# Tuning a nanobody against a Streptomyces TfoX N-terminal domain-containing protein

Target sequence: MGRPSPHRRAPHRARLEWILAGLPLSGGVLSVGGMAYDELLAERVREHLEAADLDAVEKEMFGALCLLHRGNTLAAVEGDELLVRVGPEDMEEALARPGVRPMEFRGRTAKGWAYVSGEVLDDEELGEWLRAAWDVTAELPPK

Starting nanobody, numbered sequentially like the target: EVQLVESGGGLVQAGGSLRLSCVASGINVKDEFLAWYRQPPGNERDWVATIYDELIFYADSVKGRFTVSRDNAKNTLYLQMNSLEPEDTATYYCWDFFSDIWGQGTLVTVSS

Backbone model:
Amino acid sequence: MGRPSPHRRAPHRARLEWILAGLPLSGGVLSVGGMAYDELLAERVREHLEAADLDAVEKEMFGALCLLHRGNTLAAVEGDELLVRVGPEDMEEALARPGVRPMEFRGRTAKGWAYVSGEVLDDEELGEWLRAAWDVTAELPPK
Amino acid sequence: EVQLVESGGGLVQAGGSLRLSCVASGINVKDEFLAWYRQPPGNERDWVATIYDELIFYADSVKGRFTVSRDNAKNTLYLQMNSLEPEDTATYYCWDFFSDIWGQGTLVTVSS
């Protein structure tokens, strides 16, 4: 009789998805070991937003770097991925692109959000994703 | 700023029901990832439920007994708690994920 397999959790699930899936919080701090975001990707995000004059502010949350426009999150850098807000009519097309996956928790898709792998984010692609996310986010009421 | 204010807690007999409210300002509850957590006396906060858009998920310990809902016109998130057990005794908090703002909590005590 074989040993039970030691592996269990999805091998590459983002920290934000884990929190939304009900991982424990200890004193308001996630008890799972900290995850850093890719500093080079974060700097590229800053540079693209600034160059395009897309007003956004930064906030670090749960090991991710979140980008906010008028209080609403447009994107987050988490590990080597970019989480982006996606327009409701654009989800199907976004998910069909290479390196794009839905934000999921408990097997269900959070419509309006997608992760883009850093591996597919050349400068042109990054700029396009950030502009699109900013445009969608700008339609939300300010916080 | 984002603010969340819970209410509706109190003392209830086992088997009873309570409805908690979380009134929000600075966000629209229809657009946010929101959650209920609870902290039993002397313990860490435990996840109770999450709501986003049409998606609602519950911890196994409360599934079938607790129901999350919201009233967008009142900008309020609800937790209907039925068939309460002494183990449900806790301070209950609502939480806005992306702002990382918690309410001050409302105490629920379930007596035998």

Every structure and change in binding described here is predicted, not measured.

## Round 1

Q: The binder's Thr50 grazes the target's Leu20 and Phe105, while its Phe57 rests on Phe105, Arg106 and Arg108. Do two CDR2 swaps, threonine 50 to tryptophan and phenylalanine 57 to aspartate, favour predicted binding or disfavour it?

A: They strongly disfavour it, and the starting design remains the current lead. No reliable pose emerges. Tryptophan may crowd the interface, or aspartate may forfeit nonpolar contact.

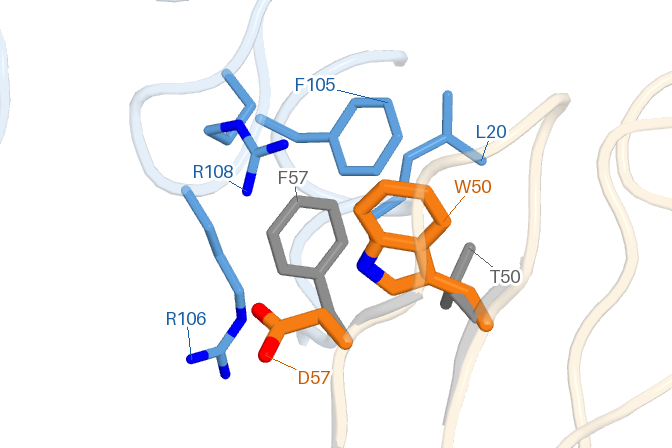
Trp50 and Asp57 near target Leu20, Phe105, Arg106 and Arg108, with old side chains gray, new ones orange and target residues blue. The close-ups each come from a single predicted structure, whose polar contacts are dashed; the text goes by what most predictions agree on, which may be fewer bonds.

## Round 2

Q: Estimate whether phenylalanine 57 to valine alone, against the same target loop, improves, impairs or maintains binding.

A: It likely improves binding, and Val57 is carried forward. Valine keeps the target's Phe105 and Arg106 but releases Arg108. The binder's Trp47 gains target Ala21 and its Thr50 hydrogen-bonds to Leu20's backbone, while its Tyr37, Trp95 and Trp102 leave Leu25. A smaller nonpolar side chain may let the binder settle differently.

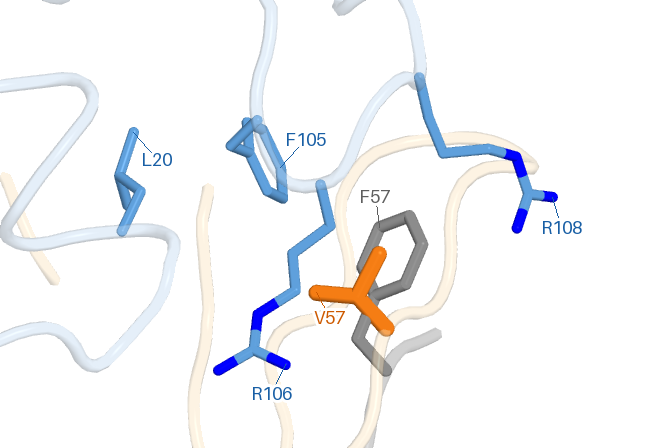
The swap to Val57, with target Leu20, Phe105, Arg106 and Arg108.

## Round 3

Q: The binder's Lys30 (CDR1) has no lasting target contact, and its Phe98 (CDR3) lies against Thr73 and Trp113. Do lysine 30 to glutamate and phenylalanine 98 to tryptophan impair binding?

A: No, they improve predicted binding, and both join the current lead. Trp98 adds the target's Leu16, Met61 and Leu83, although binder Phe33 loses Met103 and binder Asp96 loses a salt bridge to Lys143. The larger ring plausibly fills a hydrophobic pocket better. Glu30 makes no steady contact, but its share cannot be separated.

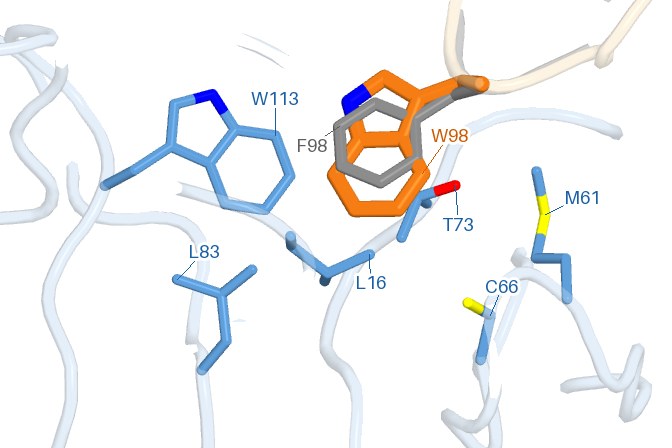
The swap to Trp98 among target Leu16, Met61, Thr73, Leu83 and Trp113.

## Round 4

Q: The binder's Glu54 (CDR2) has no stable contact, while its Trp98 occupies that pocket. Do glutamate 54 to isoleucine and tryptophan 98 to serine favour binding or disfavour it?

A: The prediction strongly disfavours them. Ile54 finds no steady partner. Ser98 hydrogen-bonds to the target's Thr73 and Lys143, and binder Val57's neighbours are unaffected, but binder Trp95 and Phe97 lose Ile19. Even with binder Asp100 reaching Met61, the new contacts probably cannot replace a buried ring.

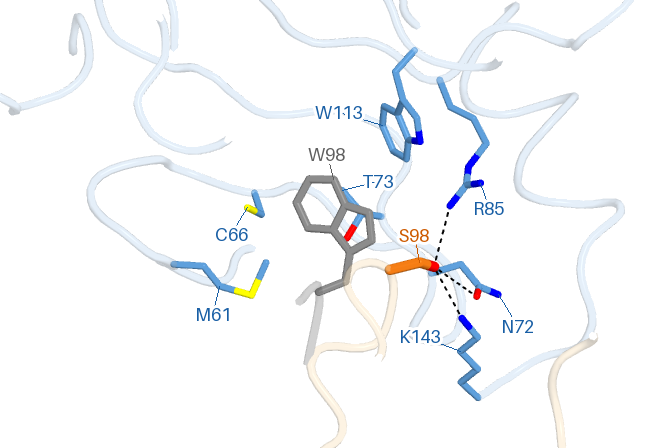
The swap to Ser98, with target Met61, Thr73, Trp113 and Lys143.

## Round 5

Q: In CDR2, Tyr52 touches the target's Ala110 and Trp113 and hydrogen-bonds to Trp113 and Lys111's backbone. The binder's Leu55 meets Phe105 and Arg108. Estimate the effect of tyrosine 52 to aspartate with leucine 55 to phenylalanine.

A: They likely impair binding severely, leaving its placement uncertain. Aspartate lacks tyrosine's reach and flat surface, and phenylalanine may be too bulky at 55.

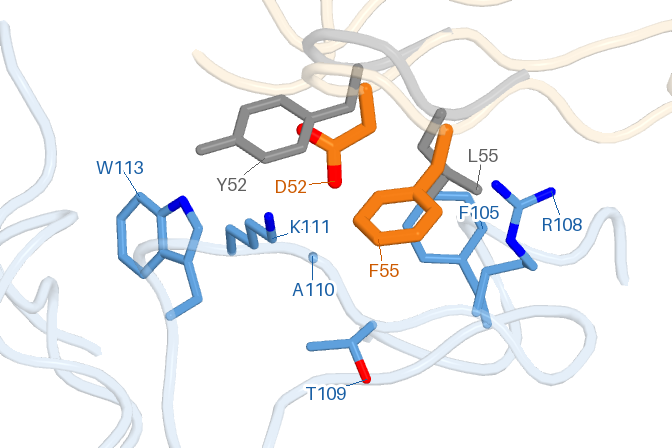
Asp52 and Phe55 beside target Phe105, Arg108, Ala110 and Trp113.

## Round 6

Q: The binder's Tyr52 and Trp98 both touch the target's Trp113. Do tyrosine 52 to serine and tryptophan 98 to isoleucine impair binding?

A: Yes, predicted binding is badly impaired, with no dependable pose. Serine keeps a hydroxyl and isoleucine stays hydrophobic, but both are probably too small to replace the rings.

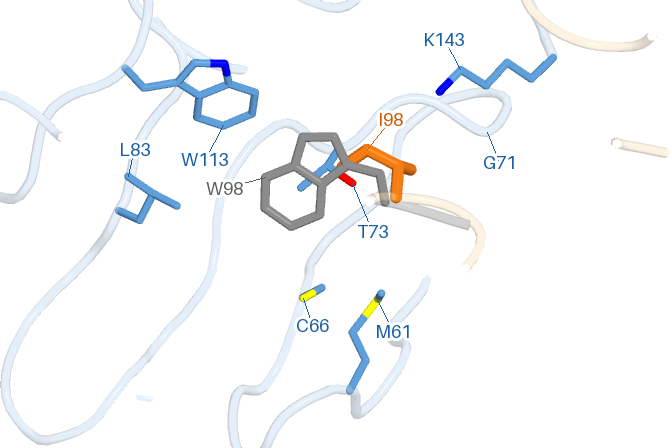
The swap to Ile98 near target Met61, Thr73, Leu83 and Trp113.

## Round 7

Q: The binder's Val57 touches target Phe105 and Arg106. Its Phe97 (CDR3) sits against Phe62 and the helix residues Leu16, Ile19 and Leu20. Do valine 57 to glutamate and phenylalanine 97 to methionine favour binding or disfavour it?

A: They heavily disfavour modelled binding, and no convincing complex forms. Nearby target arginines do not guarantee that an acid fits, and flexible methionine may cover the helix less well than a ring.

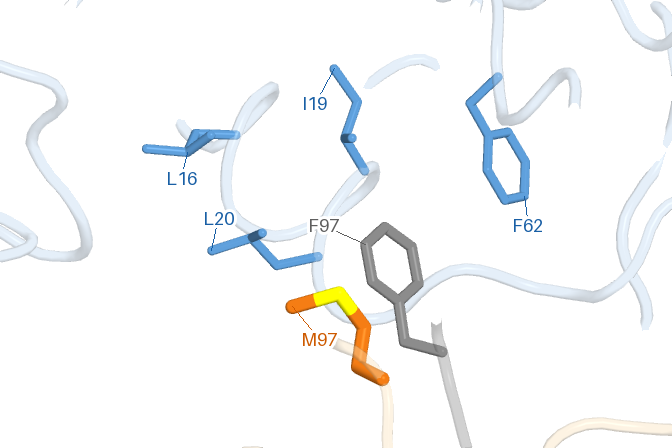
The swap to Met97, with target Leu16, Ile19, Leu20 and Phe62.

## Round 8

Q: In CDR1, Glu32 forms a salt bridge with the target's Lys143, and Phe33 nestles among its Leu20, Phe105, Ala110 and Trp113. Estimate how glutamate 32 to aspartate and phenylalanine 33 to lysine affect binding.

A: They likely impair it greatly, and the pose is unresolved. Lysine would bring charge into a nonpolar patch, while the shorter acid may struggle to reach its partner.

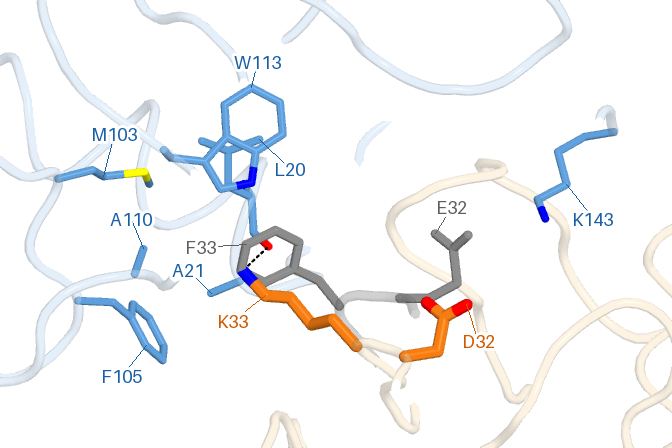
Asp32 and Lys33 near target Leu20, Phe105, Trp113 and Lys143.

## Round 9

Q: The binder's Gly26 (CDR1) brushes target Lys143, and its Leu55 leans on Phe105 and Arg108. Do glycine 26 to glutamate and leucine 55 to tyrosine impair binding?

A: Yes, predicted binding falls sharply, without a trustworthy pose. As in round 5, a ring at 55 may fit poorly, though losing glycine's flexibility could also strain CDR1.

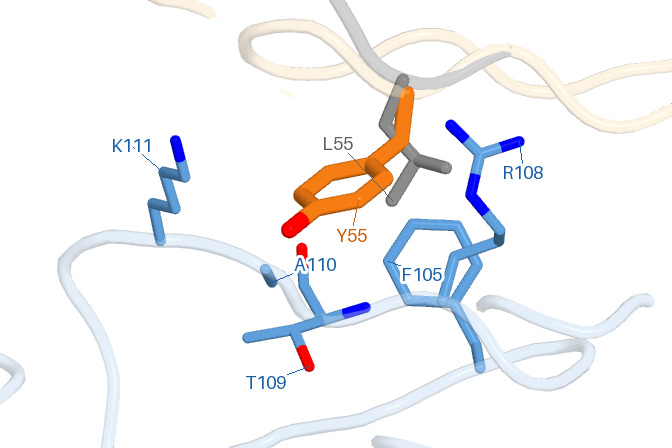
The swap to Tyr55 beside target Phe105, Arg108 and Ala110.

## Round 10

Q: The binder's Phe33 and Phe97 share the target's Leu20. Do phenylalanine 33 to leucine and phenylalanine 97 to leucine favour binding or disfavour it?

A: They are predicted to disfavour it strongly, and the binder finds no clear seat. Both positions stay hydrophobic, suggesting that ring size or shape matters for at least one.

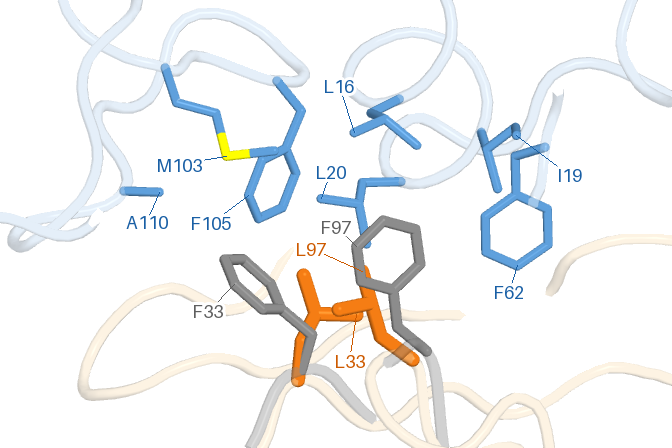
Leu33 and Leu97, with target Leu16, Leu20, Phe62 and Phe105.

## Round 11

Q: The binder's Tyr58 (CDR2) only skims target Arg106, and its Asp100 (CDR3) touches Phe62. Estimate the effect of tyrosine 58 to phenylalanine with aspartate 100 to tyrosine.

A: They likely impair binding severely, giving no credible pose. Tyrosine might be too large at 100, but the earlier contacts do not explain so big a drop.

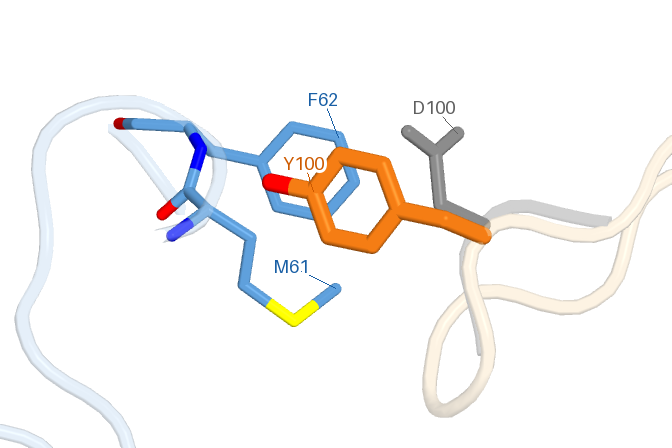
The swap to Tyr100 near target Met61 and Phe62.

## Round 12

Q: The binder's Tyr52 and Val57 hold the target's loop around Lys111 and Phe105, respectively. Do tyrosine 52 to aspartate and valine 57 to alanine impair binding?

A: Yes, modelled binding is far weaker and the pose uncertain. Asp52 recurs from round 5, making it a suspect, though alanine also offers less packing surface.

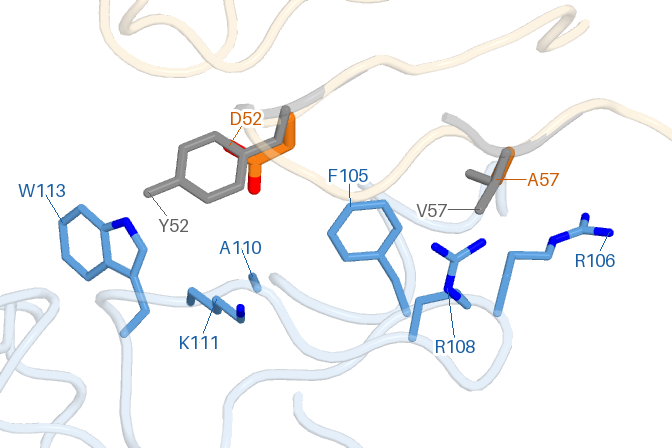
Asp52 and Ala57, with target Phe105, Arg106, Lys111 and Trp113.

## Round 13

Q: The binder's Glu32 pairs with target Lys143, and its Trp98 fills the pocket by Leu83. Do glutamate 32 to tyrosine and tryptophan 98 to histidine favour binding or disfavour it?

A: They greatly disfavour predicted binding, leaving no settled arrangement. Tyrosine cannot make the salt bridge, and histidine is probably too small and polar for the pocket.

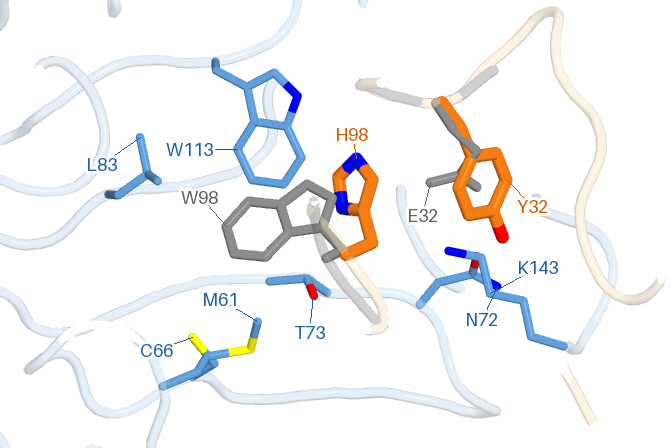
Tyr32 and His98 near target Met61, Leu83, Trp113 and Lys143.

## Round 14

Q: The binder's Tyr52 hydrogen-bonds to target Lys111 and Trp113, while its Phe97 covers the Leu16 helix. Estimate how tyrosine 52 to threonine and phenylalanine 97 to leucine affect binding.

A: They likely impair it badly, and no firm pose results. Threonine's hydroxyl probably falls short of those partners, and leucine may underfill its site.

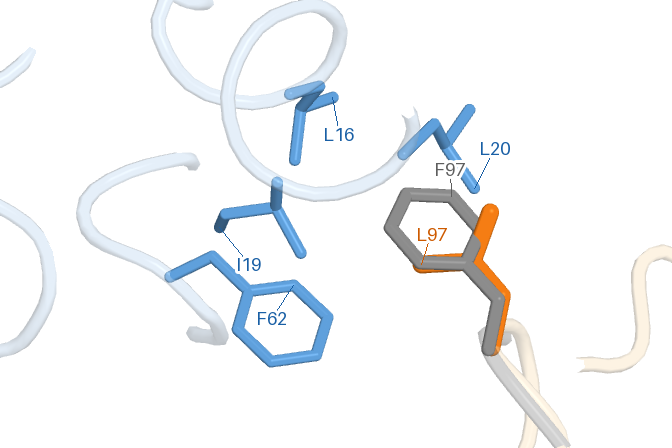
The swap to Leu97 against target Leu16, Ile19, Leu20 and Phe62.

## Round 15

Q: The binder's Phe33 and Trp98 both rest against the target's Trp113. Do phenylalanine 33 to leucine and tryptophan 98 to glutamate impair binding?

A: Yes, they are expected to impair it severely, and the complex cannot be modelled reliably. Glutamate would face a costly burial among nonpolar residues, and Leu33 may add to the loss.

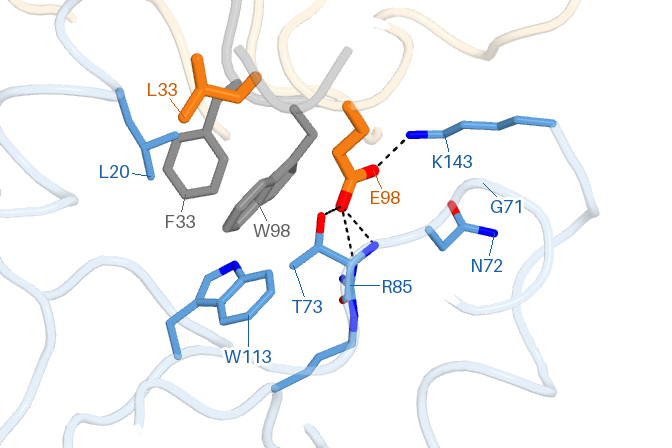
Leu33 and Glu98, with target Leu20, Thr73, Arg85 and Trp113.

## Round 16

Q: The binder's Tyr52 both packs and hydrogen-bonds at target Trp113, and its Phe97 lies on the helix. Do tyrosine 52 to phenylalanine and phenylalanine 97 to leucine favour binding or disfavour it?

A: They strongly disfavour computed binding, and the pose is doubtful. The missing hydroxyl could matter, but Leu97 also featured in rounds 10 and 14 and might explain the drop by itself.

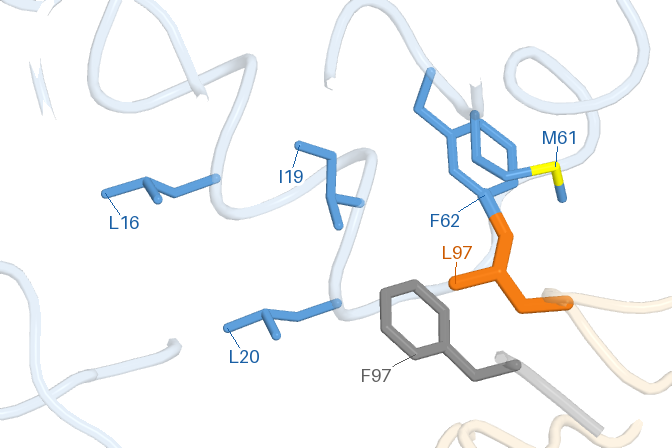
The swap to Leu97 near target Leu16, Leu20, Met61 and Phe62.

## Round 17

Q: The binder's Phe97 and Asp100 both contact the target's Phe62. Estimate whether phenylalanine 97 to aspartate and aspartate 100 to arginine improve, impair or maintain binding.

A: They likely impair it, so the current lead stands. The binder adopts a different pose, with Asp97 grazing target Arg85 and Leu140 and Arg100 forming a salt bridge to Glu139. A charge at 97 plausibly suits the original hydrophobic patch poorly.

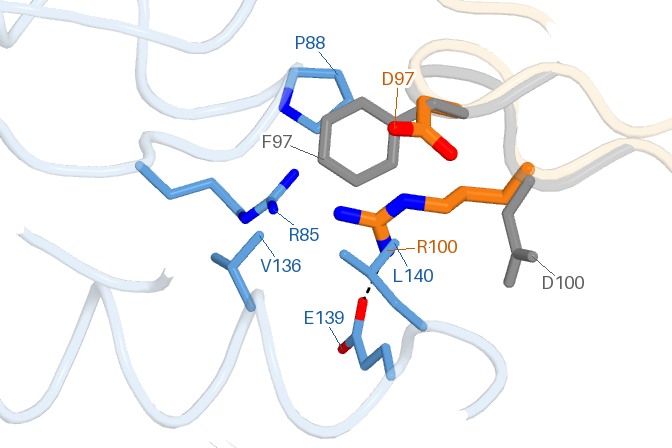
Asp97 and Arg100 near target Arg85, Glu139 and Leu140, with the old binder overlaid on the new pose.

## Round 18

Q: The binder's Leu55 touches target Phe105 and Arg108, and its Asp100 touches Phe62. Do leucine 55 to glutamine and aspartate 100 to valine impair binding?

A: No, they improve predicted binding, and both are kept. Gln55 retains leucine's contacts and hydrogen-bonds to target Arg108, while Val100 meets Met61 as well as Phe62. Binder Tyr52, Val57 and Phe97 gain packing against Lys111, Arg108 and Met61, respectively. Each swap seems to match its surroundings better, though neither is tested alone.

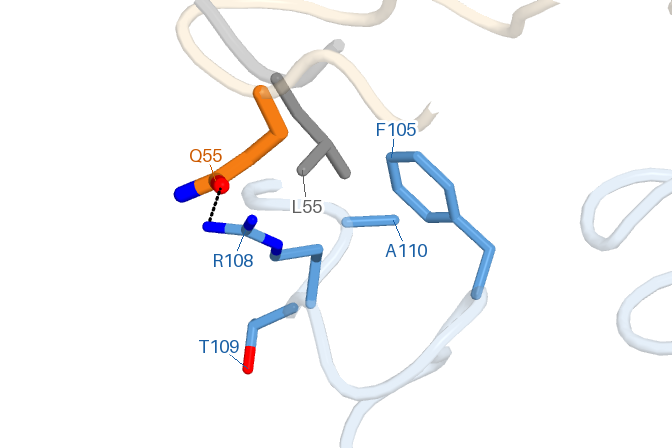
The swap to Gln55 beside target Phe105, Arg108, Thr109 and Ala110.

## What this target wants

The best design comes from round 18 and carries Glu30, Gln55, Val57, Trp98 and Val100. It is predicted to bind far better than the start, with a confidently modelled interface.

Final sequence: EVQLVESGGGLVQAGGSLRLSCVASGINVEDEFLAWYRQPPGNERDWVATIYDEQIVYADSVKGRFTVSRDNAKNTLYLQMNSLEPEDTATYYCWDFWSVIWGQGTLVTVSS

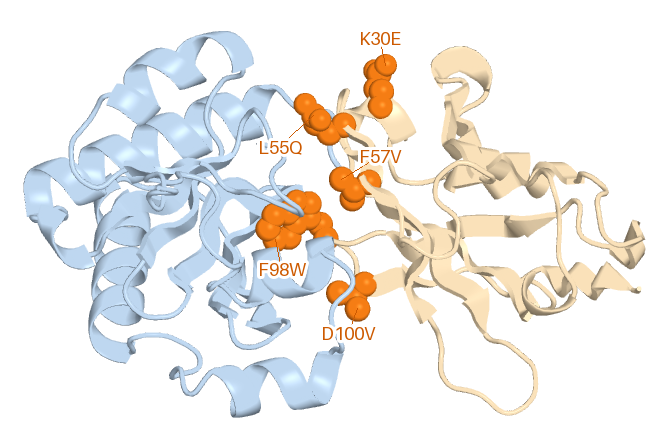
The final complex, with the target pale blue, the binder pale orange and changed side chains as orange spheres.

The predictions favour an aromatic core on the binder: Phe33 between the target's Leu20 and Trp113, Phe97 on its helix, Trp98 in the pocket by Met61 and Leu83, and Tyr52 hydrogen-bonding to Lys111 and Trp113. The binder's Trp47 and Trp95 extend that packing, and its Glu32 pairs with Lys143.

Around this core, they favour compact, nonpolar valines at binder positions 57 and 100, and a glutamine at 55 that can hydrogen-bond to the target's Arg108. They argue against shrinking or charging the core rings, placing acids at 57, and adding rings at 50, 55 or 100. Only Val57 is tested alone, so the other preferences are inferences from paired swaps and modelled contacts.